The target is an EthD domain-containing protein from Sphingomonas.

Target sequence: MIVSVLYPNHDGAKFDASYYKAKHAELAKEIWQPERVELIEGQAPGGGAAPFALIAHFHFASPESMGQAMANPRIGELQADVPNFTDITPTIMVGRAL

Starting minibinder sequence: SRHKDFRFIRELIEAVRRIIAAASDSDEDEREYYQGFYKALRQLLEILKEMSEDDAEEALEQFIKFIERFEPNYSEEFRRAFRRLLRKYFR

The predicted pose of the binder on its target:
């Protein structure tokens, strides 16, 4: 099972990918203990704007481990850290690999 | 002070327990999810009890903010219970 956190881009959006990779994602790994994390920084090689500043995929071993992560006692620390790297409100999606 | 007895979290834990008990065999992934969620909620309650009143209030507010963003991923029964509890304790 995968939790995807997507940061939709817009004009004037602020997103610090270096902080996300070095601090926020490491905090998420500590708290959620996922099996794997993928970090995808948005790119626009055609000269436009990337629709998302960043997409993070957090892979969990089971539905139970994901449930534990979503109500983890330290989840408030993750929520509180968001202003340190972005003013974007993320979209969160649950999925599975096909 | 109004969060000192942690009624919101206690009632949310009970709502999740009822969801687990009502889950059919065909809902095994949902049941496992809520079993994990239930265990973590109980741990959250115990940790909140050890915090100062201001810290517990902040932690609870951040937890609620997180769950609100994740709400579309929950069962209709959970969403209904969560919204009712928000109105009851935070209105």
């Amino acid at each position: 099972m995968i939790v995807s956190v997507l940061y939709p881009n817009h004009d004037g959006a602020k997103f610090d990918a270096s902080y996300y990779k070095a601090k926020h994602a490491e905090l998420a790994k500590e708290i959620w203990q996922p099996e794997r994390v993928e970090l995808i920084e948005g790119q626009a090689p055609g000269g436009g704007a990337a629709p998302f500043a960043l997409i993070a995929h957090f892979h969990f071993a089971s539905p139970e481990s994901m449930g534990q992560a979503m109500a983890n006692p330290r989840i408030g620390e993750l929520q509180a850290d968001v202003p340190n790297f972005t003013d974007i409100t993320p979209t969160i999606m649950v999925g599975r690999a096909l | 002070s109004r969060h000192k007895d942690f009624r919101f979290i206690r009632e949310l834990i009970e709502a999740v327990r009822r969801i687990i008990a009502a889950a059919s065999d065909s809902d095994e992934d949902e049941r496992e999810y809520y079993q994990g969620f239930y265990k973590a909620l109980r741990q959250l309650l115990e940790i909140l009890k050890e915090m100062s009143e201001d810290d517990a209030e902040e932690a609870l507010e951040q937890f609620i903010k997180f769950i609100e963003r994740f709400e579309p991923n929950y069962s209709e029964e959970f969403r209904r219970a969560f919204r009712r509890l928000l109105r009851k304790y935070f209105r």

All structures and changes in binding described here are computer predictions, and none was measured in the lab.

## Mutant 1

Is the binder with Y33L+F66P+Y74E predicted to improve on the incumbent, which for now is the starting design?

Result: No, predicted binding declines sharply, and the mutant cannot be placed reliably on the target. In the incumbent, binder Y33 (helix 2) lies against target P63, M66, G67 and M70, while binder F66 (helix 3) meets target W32, M70 and I75. The loop residue Y74 only grazes the target. Losing both central rings probably hurts, and proline may also distort helix 3.

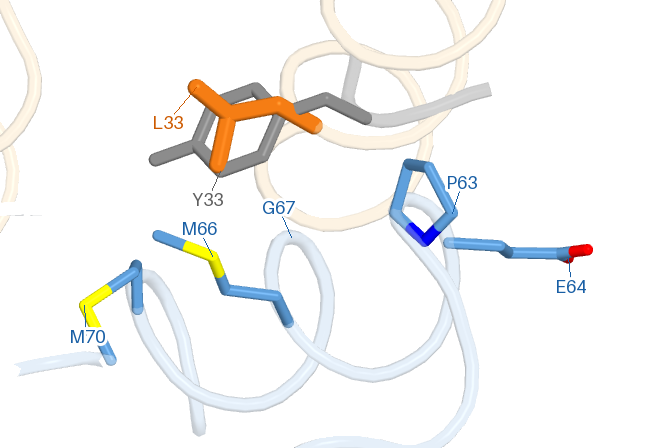
Y33L, overlaid on the earlier pose near target P63, M66, G67 and M70, with the old side chain gray, the new one orange and target residues blue. These views use one predicted model apiece and draw its polar contacts as dashes; some don't hold up in repeat predictions, and the text doesn't count them.

## Mutant 2

Is E32I+L44K+F63V worth synthesizing for tighter binding?

Result: No, it is predicted to bind far worse, with no dependable docking position. In the incumbent, E32 skims target P63 and E64, L44 rests on target P73, and F63 meets target A71 and I75. A charge at 44 and a shorter side chain at 63 could each spoil a nonpolar contact.

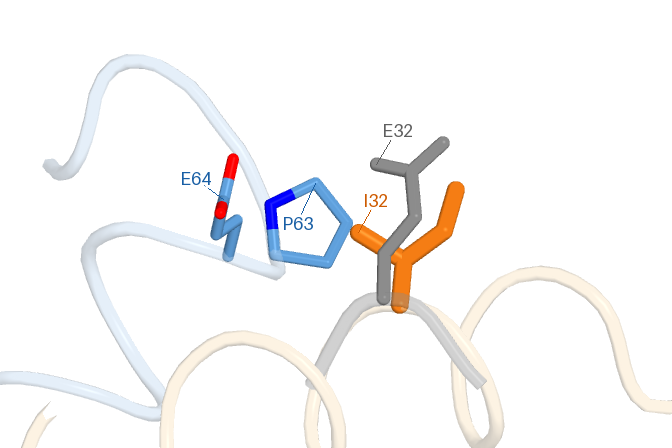
E32I beside target P63 and E64.

## Mutant 3

Does F37L+L41I+F66V strengthen predicted binding?

Result: No, it gets much weaker, and no clear binding arrangement emerges. Binder F37 normally covers target G67, M70 and A71, with binder L41 also against A71. Shrinking F37 and F66 together probably leaves the area around target M70 underfilled. Isoleucine and valine, which branch near the backbone, also suit helices less well than leucine.

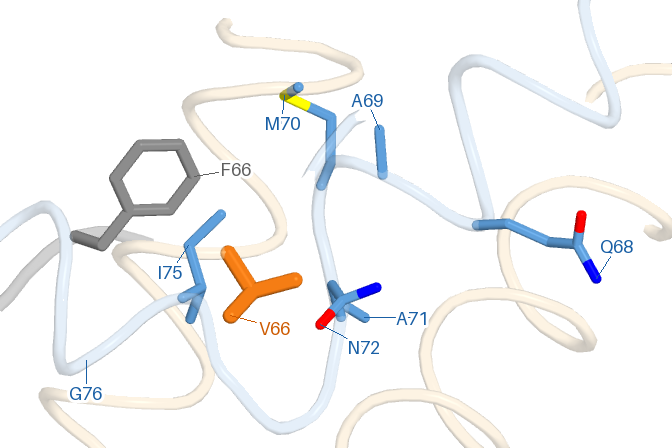
F66V, overlaid on the earlier pose near target M70, A71 and I75.

## Mutant 4

Would Y33F+L44M count as affinity-maturing in the predictions?

Result: Yes, predicted affinity rises, and this mutant becomes the incumbent. Binder F33 keeps the tyrosine's contacts with target P63, M66, G67 and M70, and M44 still rests on target P73. Binder Q43 loses touch with target P73, and binder F70 with target V3. Shedding a hydroxyl may suit the nonpolar patch at 33, and flexible methionine may fit better, but the contacts do not account for the gain.

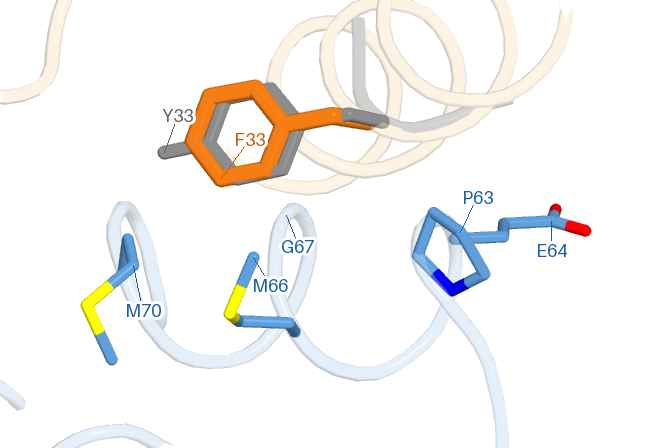
Y33F against target P63, M66, G67 and M70.

## Mutant 5

Compared with the incumbent, does G36Y+K65R+F70L show improved binding in the model?

Result: No, predicted binding falls steeply, and the mutant finds no convincing placement. Binder G36 sits close to target E64, G67 and Q68, where a tyrosine may not fit. Leucine at 70 gives up a ring that meets target M70, I92 and V94. K65R keeps the positive charge beside target Q79 and looks milder, though it is not tested alone.

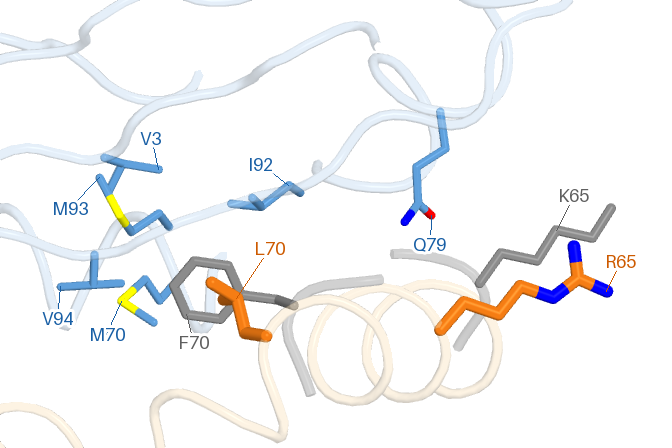
F70L and K65R near target M70, Q79, I92 and V94.

## Mutant 6

If tighter binding is the goal, is I47S+Q62L+R69Q worth making?

Result: Yes, likely so. It is predicted to bind better and becomes the incumbent, with the earlier swaps retained. Binder L62 meets the same target G76, Q79 and A80 as the glutamine did, and its nonpolar side chain may suit the exposed glycine and alanine better. Q69 keeps target P90 but lets go of T89 and I92. S47 only brushes target P73, which binder Q43 now reaches again. No single swap can take the credit.

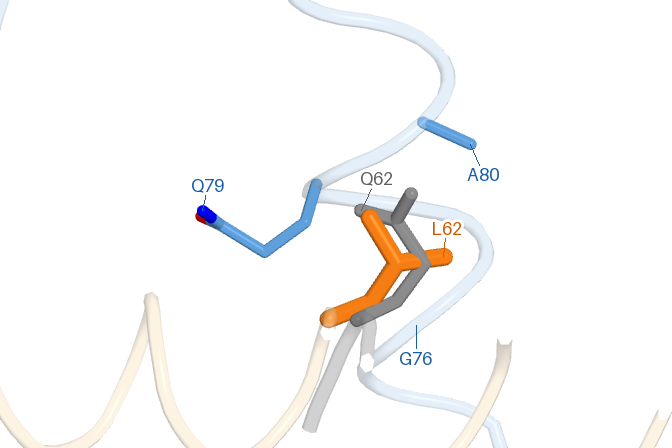
Q62L against target G76, Q79 and A80.

## Mutant 7

Is A40L+L41I+K65E expected to strengthen binding?

Result: No, predicted binding is much weaker, and the docking is unresolved. Binder A40 fits against target Q68 and A71, so leucine may push the helices apart. L41I reshapes another contact with target A71, and K65E reverses a charge that only skims target Q79.

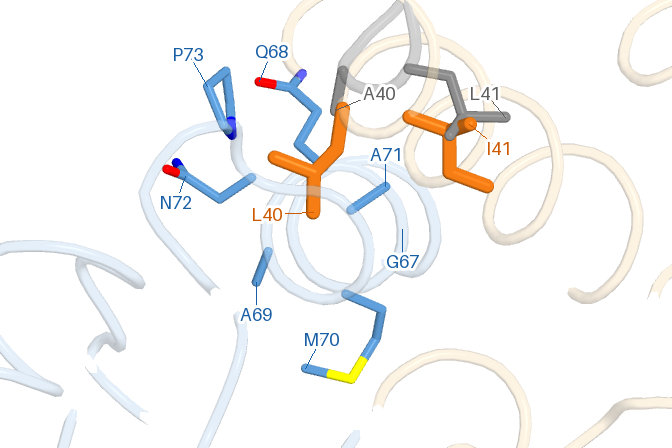
A40L and L41I, overlaid on the earlier pose near target Q68, A71 and P73.

## Mutant 8

Does E32I+G36Y+N73F mature the predicted affinity?

Result: No, it erodes it severely, leaving no trustworthy model of the complex. Binder N73 hydrogen-bonds to the backbone of target I92 and V94, which phenylalanine's side chain cannot do. The mutant also crowds position 36 again and removes the glutamate lying against target P63 and E64. Any of these could contribute.

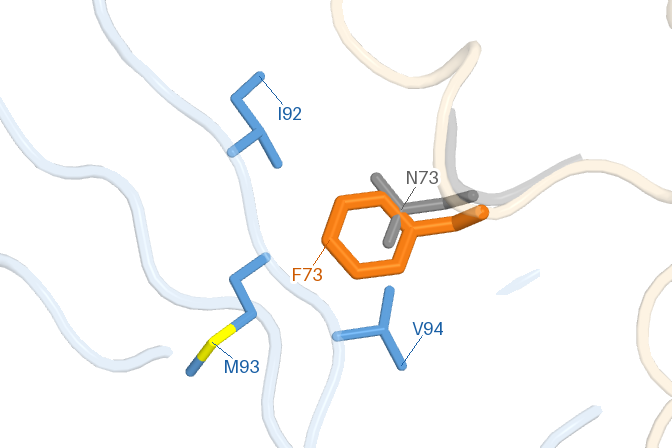
N73F, overlaid on the earlier pose beside target I92, M93 and V94.

## Mutant 9

Does E32G+L62F+F63M outdo the incumbent in predicted binding?

Result: No, predicted binding declines. G32 keeps only a faint touch on target P63 and E64, and F62 holds target G76 and Q79 but loses A80. M63 merely grazes target I75, where the ring met both A71 and I75. Binder N73 also loses its hydrogen bonds to the target strand, which suggests that helix 3 sits differently.

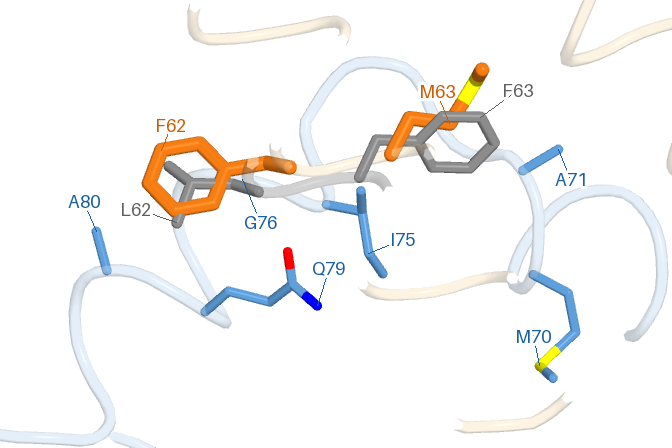
L62F and F63M near target A71, I75, G76, Q79 and A80.

## Mutant 10

Would Q43F+N73W be worth synthesizing as a tighter binder?

Result: No, it is predicted to bind worse. F43 rests on target P73 as the glutamine did. Binder W73 keeps target V94 and reaches target M66, but the backbone hydrogen bonds are gone, and binder Q69 leaves target P90. Added nonpolar contact seems a poor trade for an amide that pairs with the strand, although Q43F may share the blame.

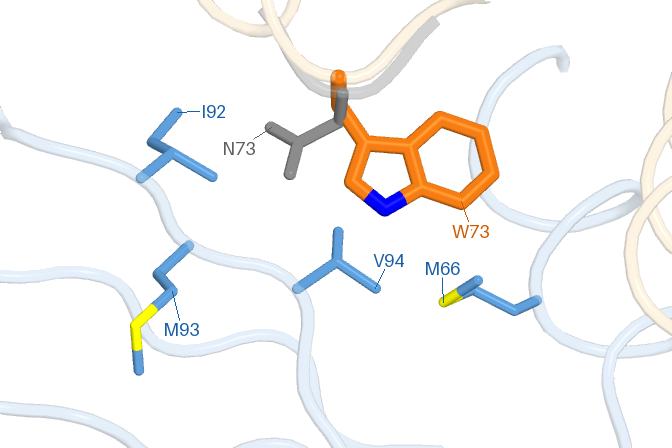
W73, from the N73W swap, near target M66, I92 and V94.

## Mutant 11

Does the model have E32L+A40G strengthening binding?

Result: No, predicted binding weakens greatly. L32 scarcely reaches target P63 and E64, and G40 only skims target Q68, A71 and P73. New hydrogen bonds join the backbones of binder G36 and target Q68, and link binder Q69 to target Q79, while binder F66 gains target I92. However, binder N73 loses its bond to target I92 and its side-chain fit against V94. New contacts evidently need not mean a better interface.

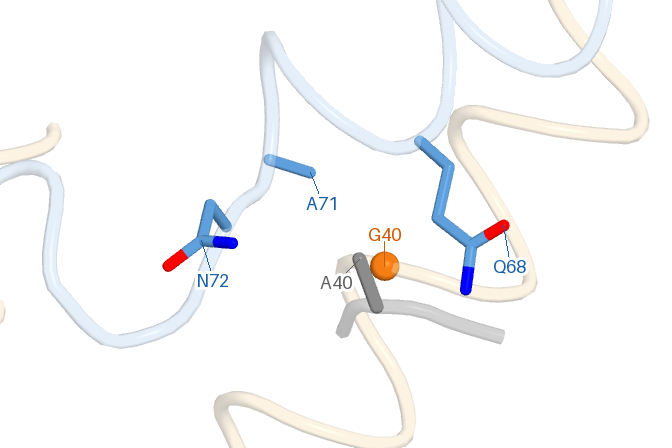
A40G beside target Q68, A71 and N72.

## Mutant 12

Is E32L+Q35K predicted to be an affinity-maturing change?

Result: No, predicted affinity drops sharply. L32 keeps target E64 but loses P63, and K35 newly touches target E64. Binder F66 and Q69 gain contacts around target I92 and Q79. Meanwhile, binder Q43 leaves target P73, L62 leaves target A80, and N73 again loses its bond to target I92. E32L is common to this mutant and the previous one, so a nonpolar residue beside the charged target E64 is a reasonable suspect.

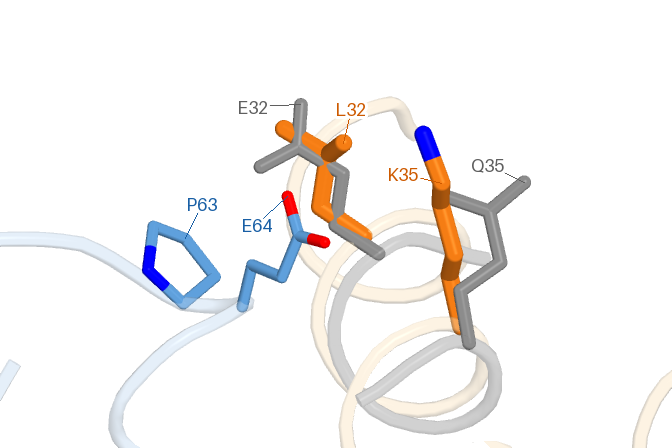
E32L and Q35K beside target P63 and E64.

## Mutant 13

Set against the incumbent, is G36K+Q43F+M44F predicted to bind better?

Result: No, predicted binding declines heavily, and the binder's position is uncertain. Lysine might seem a match for nearby target E64, but position 36 probably has no room for it. The two new rings may also crowd target P73, where binder Q43 and M44 already rest.

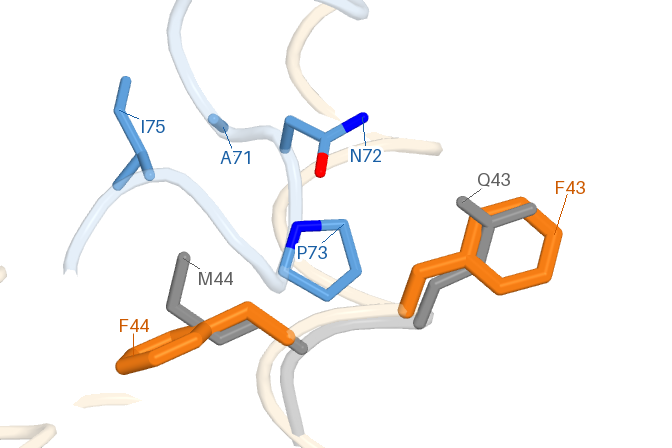
M44F and Q43F, overlaid on the earlier pose near target A71, N72 and P73.

## Mutant 14

Does Q43F+M44F+F66M merit synthesis for tighter binding?

Result: No, it is predicted to bind far worse. Both new rings reach target P73, but position 44 loses target A71. Binder M66 keeps only target I75, whereas F66 also met target W32, M70 and Q79. Binder F70 gains target V3, but contacts with target P63, A80 and P90 disappear. Methionine probably cannot fill the space of the broad ring at 66.

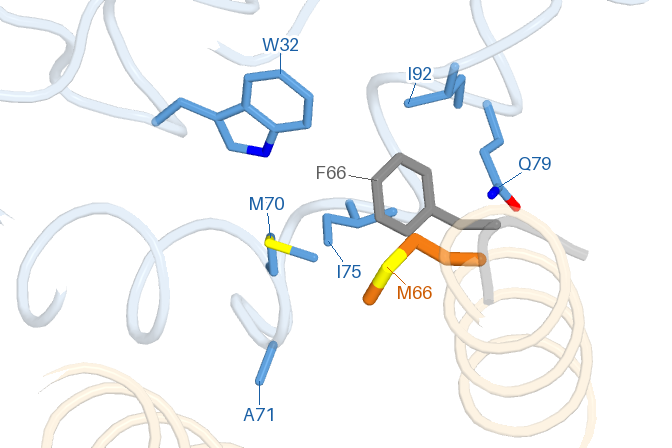
F66M among target W32, M70, I75 and Q79.

## Mutant 15

Would G36H+A40I+F70M strengthen binding in the prediction?

Result: No, it becomes far weaker, with no well-defined complex. Binder positions 36 and 40 lie one turn apart and face the target helix around G67, Q68 and A71. Enlarging both probably blocks a close approach. The mutant also removes the binder ring that bridges target M70, I92 and V94.

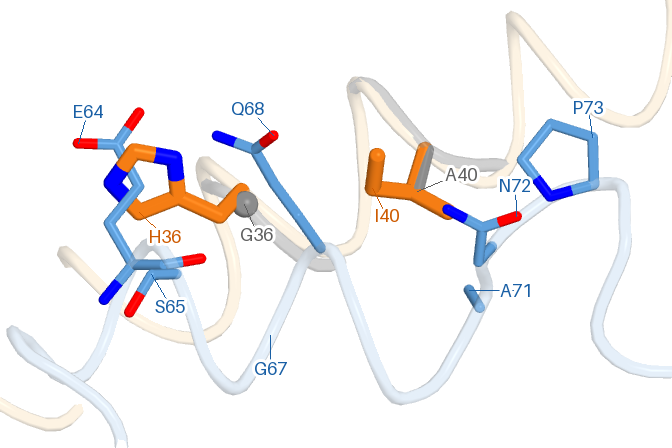
A40I and G36H, overlaid on the earlier pose near target E64, G67, Q68 and A71.

## Mutant 16

Would A40G+R84A be expected to mature affinity?

Result: No, predicted affinity stays about flat, and the incumbent stands. Position 84, in binder helix 4, has no lasting target contact before or after. G40 loosens the alanine's contact with target Q68 and A71, but the backbone hydrogen bond between binder G36 and target Q68 reappears, perhaps in compensation. Glycine seems tolerated here, which adds to the suspicion of E32L in mutant 11.

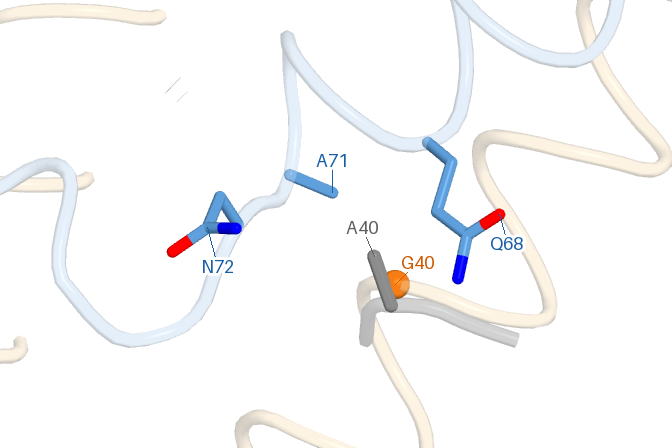
A40G near target Q68, A71 and N72.

## Mutant 17

Does Q35K+A40G+Y74M improve on the incumbent's predicted binding?

Result: Yes, predicted binding improves, and all three swaps join the incumbent. With G40 lightly touching the target, binder G36 again bonds to the backbone of target Q68, and binder Q43 now hydrogen-bonds to Q68 too. Binder E32 leaves target P63 and sits near the like-charged target E64.

Neither K35 nor M74 makes a lasting target contact. Since A40G brought no gain in mutant 16, they may help indirectly, with lysine perhaps offsetting the local negative charge. The contacts do not settle this.

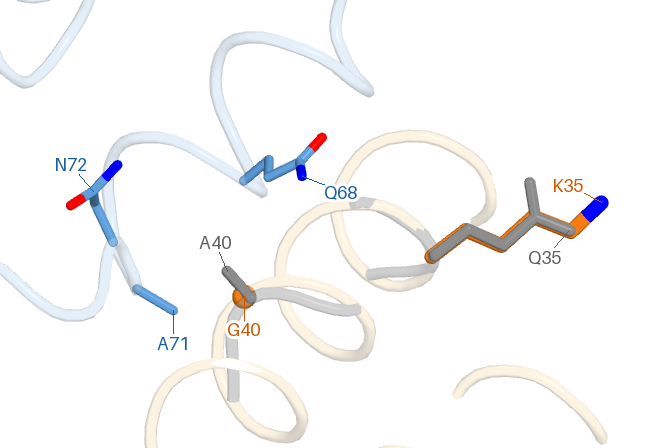
A40G and Q35K, with target Q68, A71 and N72.

## Mutant 18

For tighter binding, is E32Q+M44L+Q69F worth making?

Result: Probably not, as predicted binding looks unchanged, so the incumbent stays. Q32 removes the like-charge pairing with target E64 while remaining polar. L44 keeps target P73 but loses A71, and F69 adds target Q79 and T89 to its contact with P90. The swaps may each be neutral, or their effects may cancel.

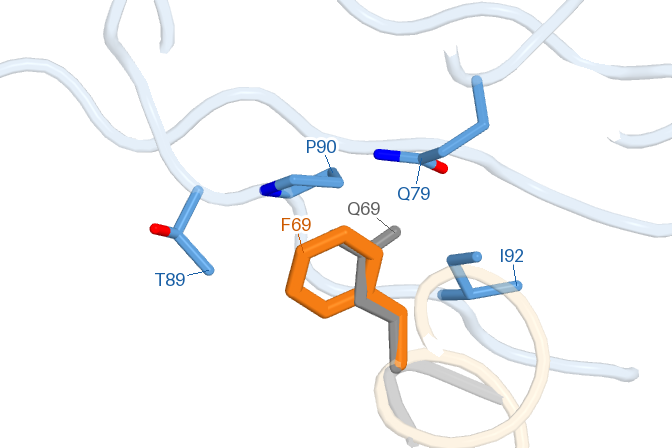
Q69F near target Q79, T89 and P90.

## Mutant 19

Is D29V+Q43L+F63V predicted to strengthen binding?

Result: No, predicted binding gets much weaker. V29 still rests on target P63, but L43 gives up both the hydrogen bond to target Q68 and the contact with P73. V63 hardly reaches target I75, which the phenylalanine met fully. The losses at 43 and 63 are the likelier causes.

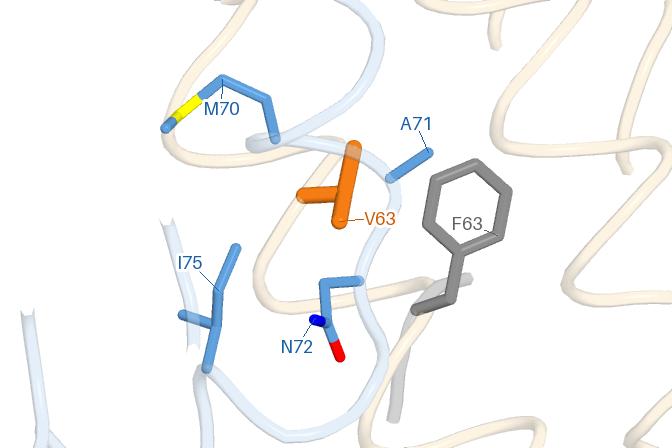
F63V, with the old binder overlaid on the new pose, near target M70, A71 and I75.

## What this target wants

The best design is mutant 17, which carries Y33F+Q35K+A40G+L44M+I47S+Q62L+R69Q+Y74M. It is predicted to bind far better than the starting design, and its interface is modelled with confidence.

Final sequence: SRHKDFRFIRELIEAVRRIIAAASDSDEDEREFYKGFYKGLRQMLESLKEMSEDDAEEALELFIKFIEQFEPNMSEEFRRAFRRLLRKYFR

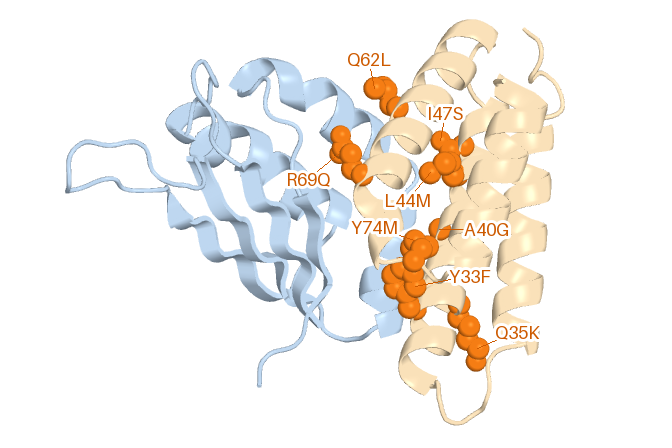
The final complex, with the target pale blue, the binder pale orange and side chains that differ from the start as orange spheres.

The predictions favor an aromatic core on binder helices 2 and 3. F33 covers target M66 and G67, and F37 covers target G67, M70 and A71. F63 meets target I75, F66 spans target W32, M70, I75 and I92, and F70 reaches target M70, I92 and V94. Every mutant that trades one of these rings for a non-aromatic residue fares worse, though always alongside other swaps.

Where helix 2 passes target G67, Q68 and A71, the predictions favor very small residues: glycine at 36, and glycine or alanine at 40. Around the core they favor medium nonpolar side chains, with leucine at 41 against target A71, methionine or leucine at 44 against target P73, and leucine at 62 against target G76 and A80.

At the rim, the favored residues are mostly polar. Binder N73 hydrogen-bonds to the backbone of target I92 and V94, Q43 bonds to target Q68, and K39, which is never varied, forms a salt bridge with target E64. Position 32 appears to accept glutamate or glutamine, and position 69 glutamine or phenylalanine.

The changes to avoid, judging from these combined swaps, are shrinking the core rings, adding bulk at 36 or 40, and putting nonpolar side chains at 32, 43 or 73.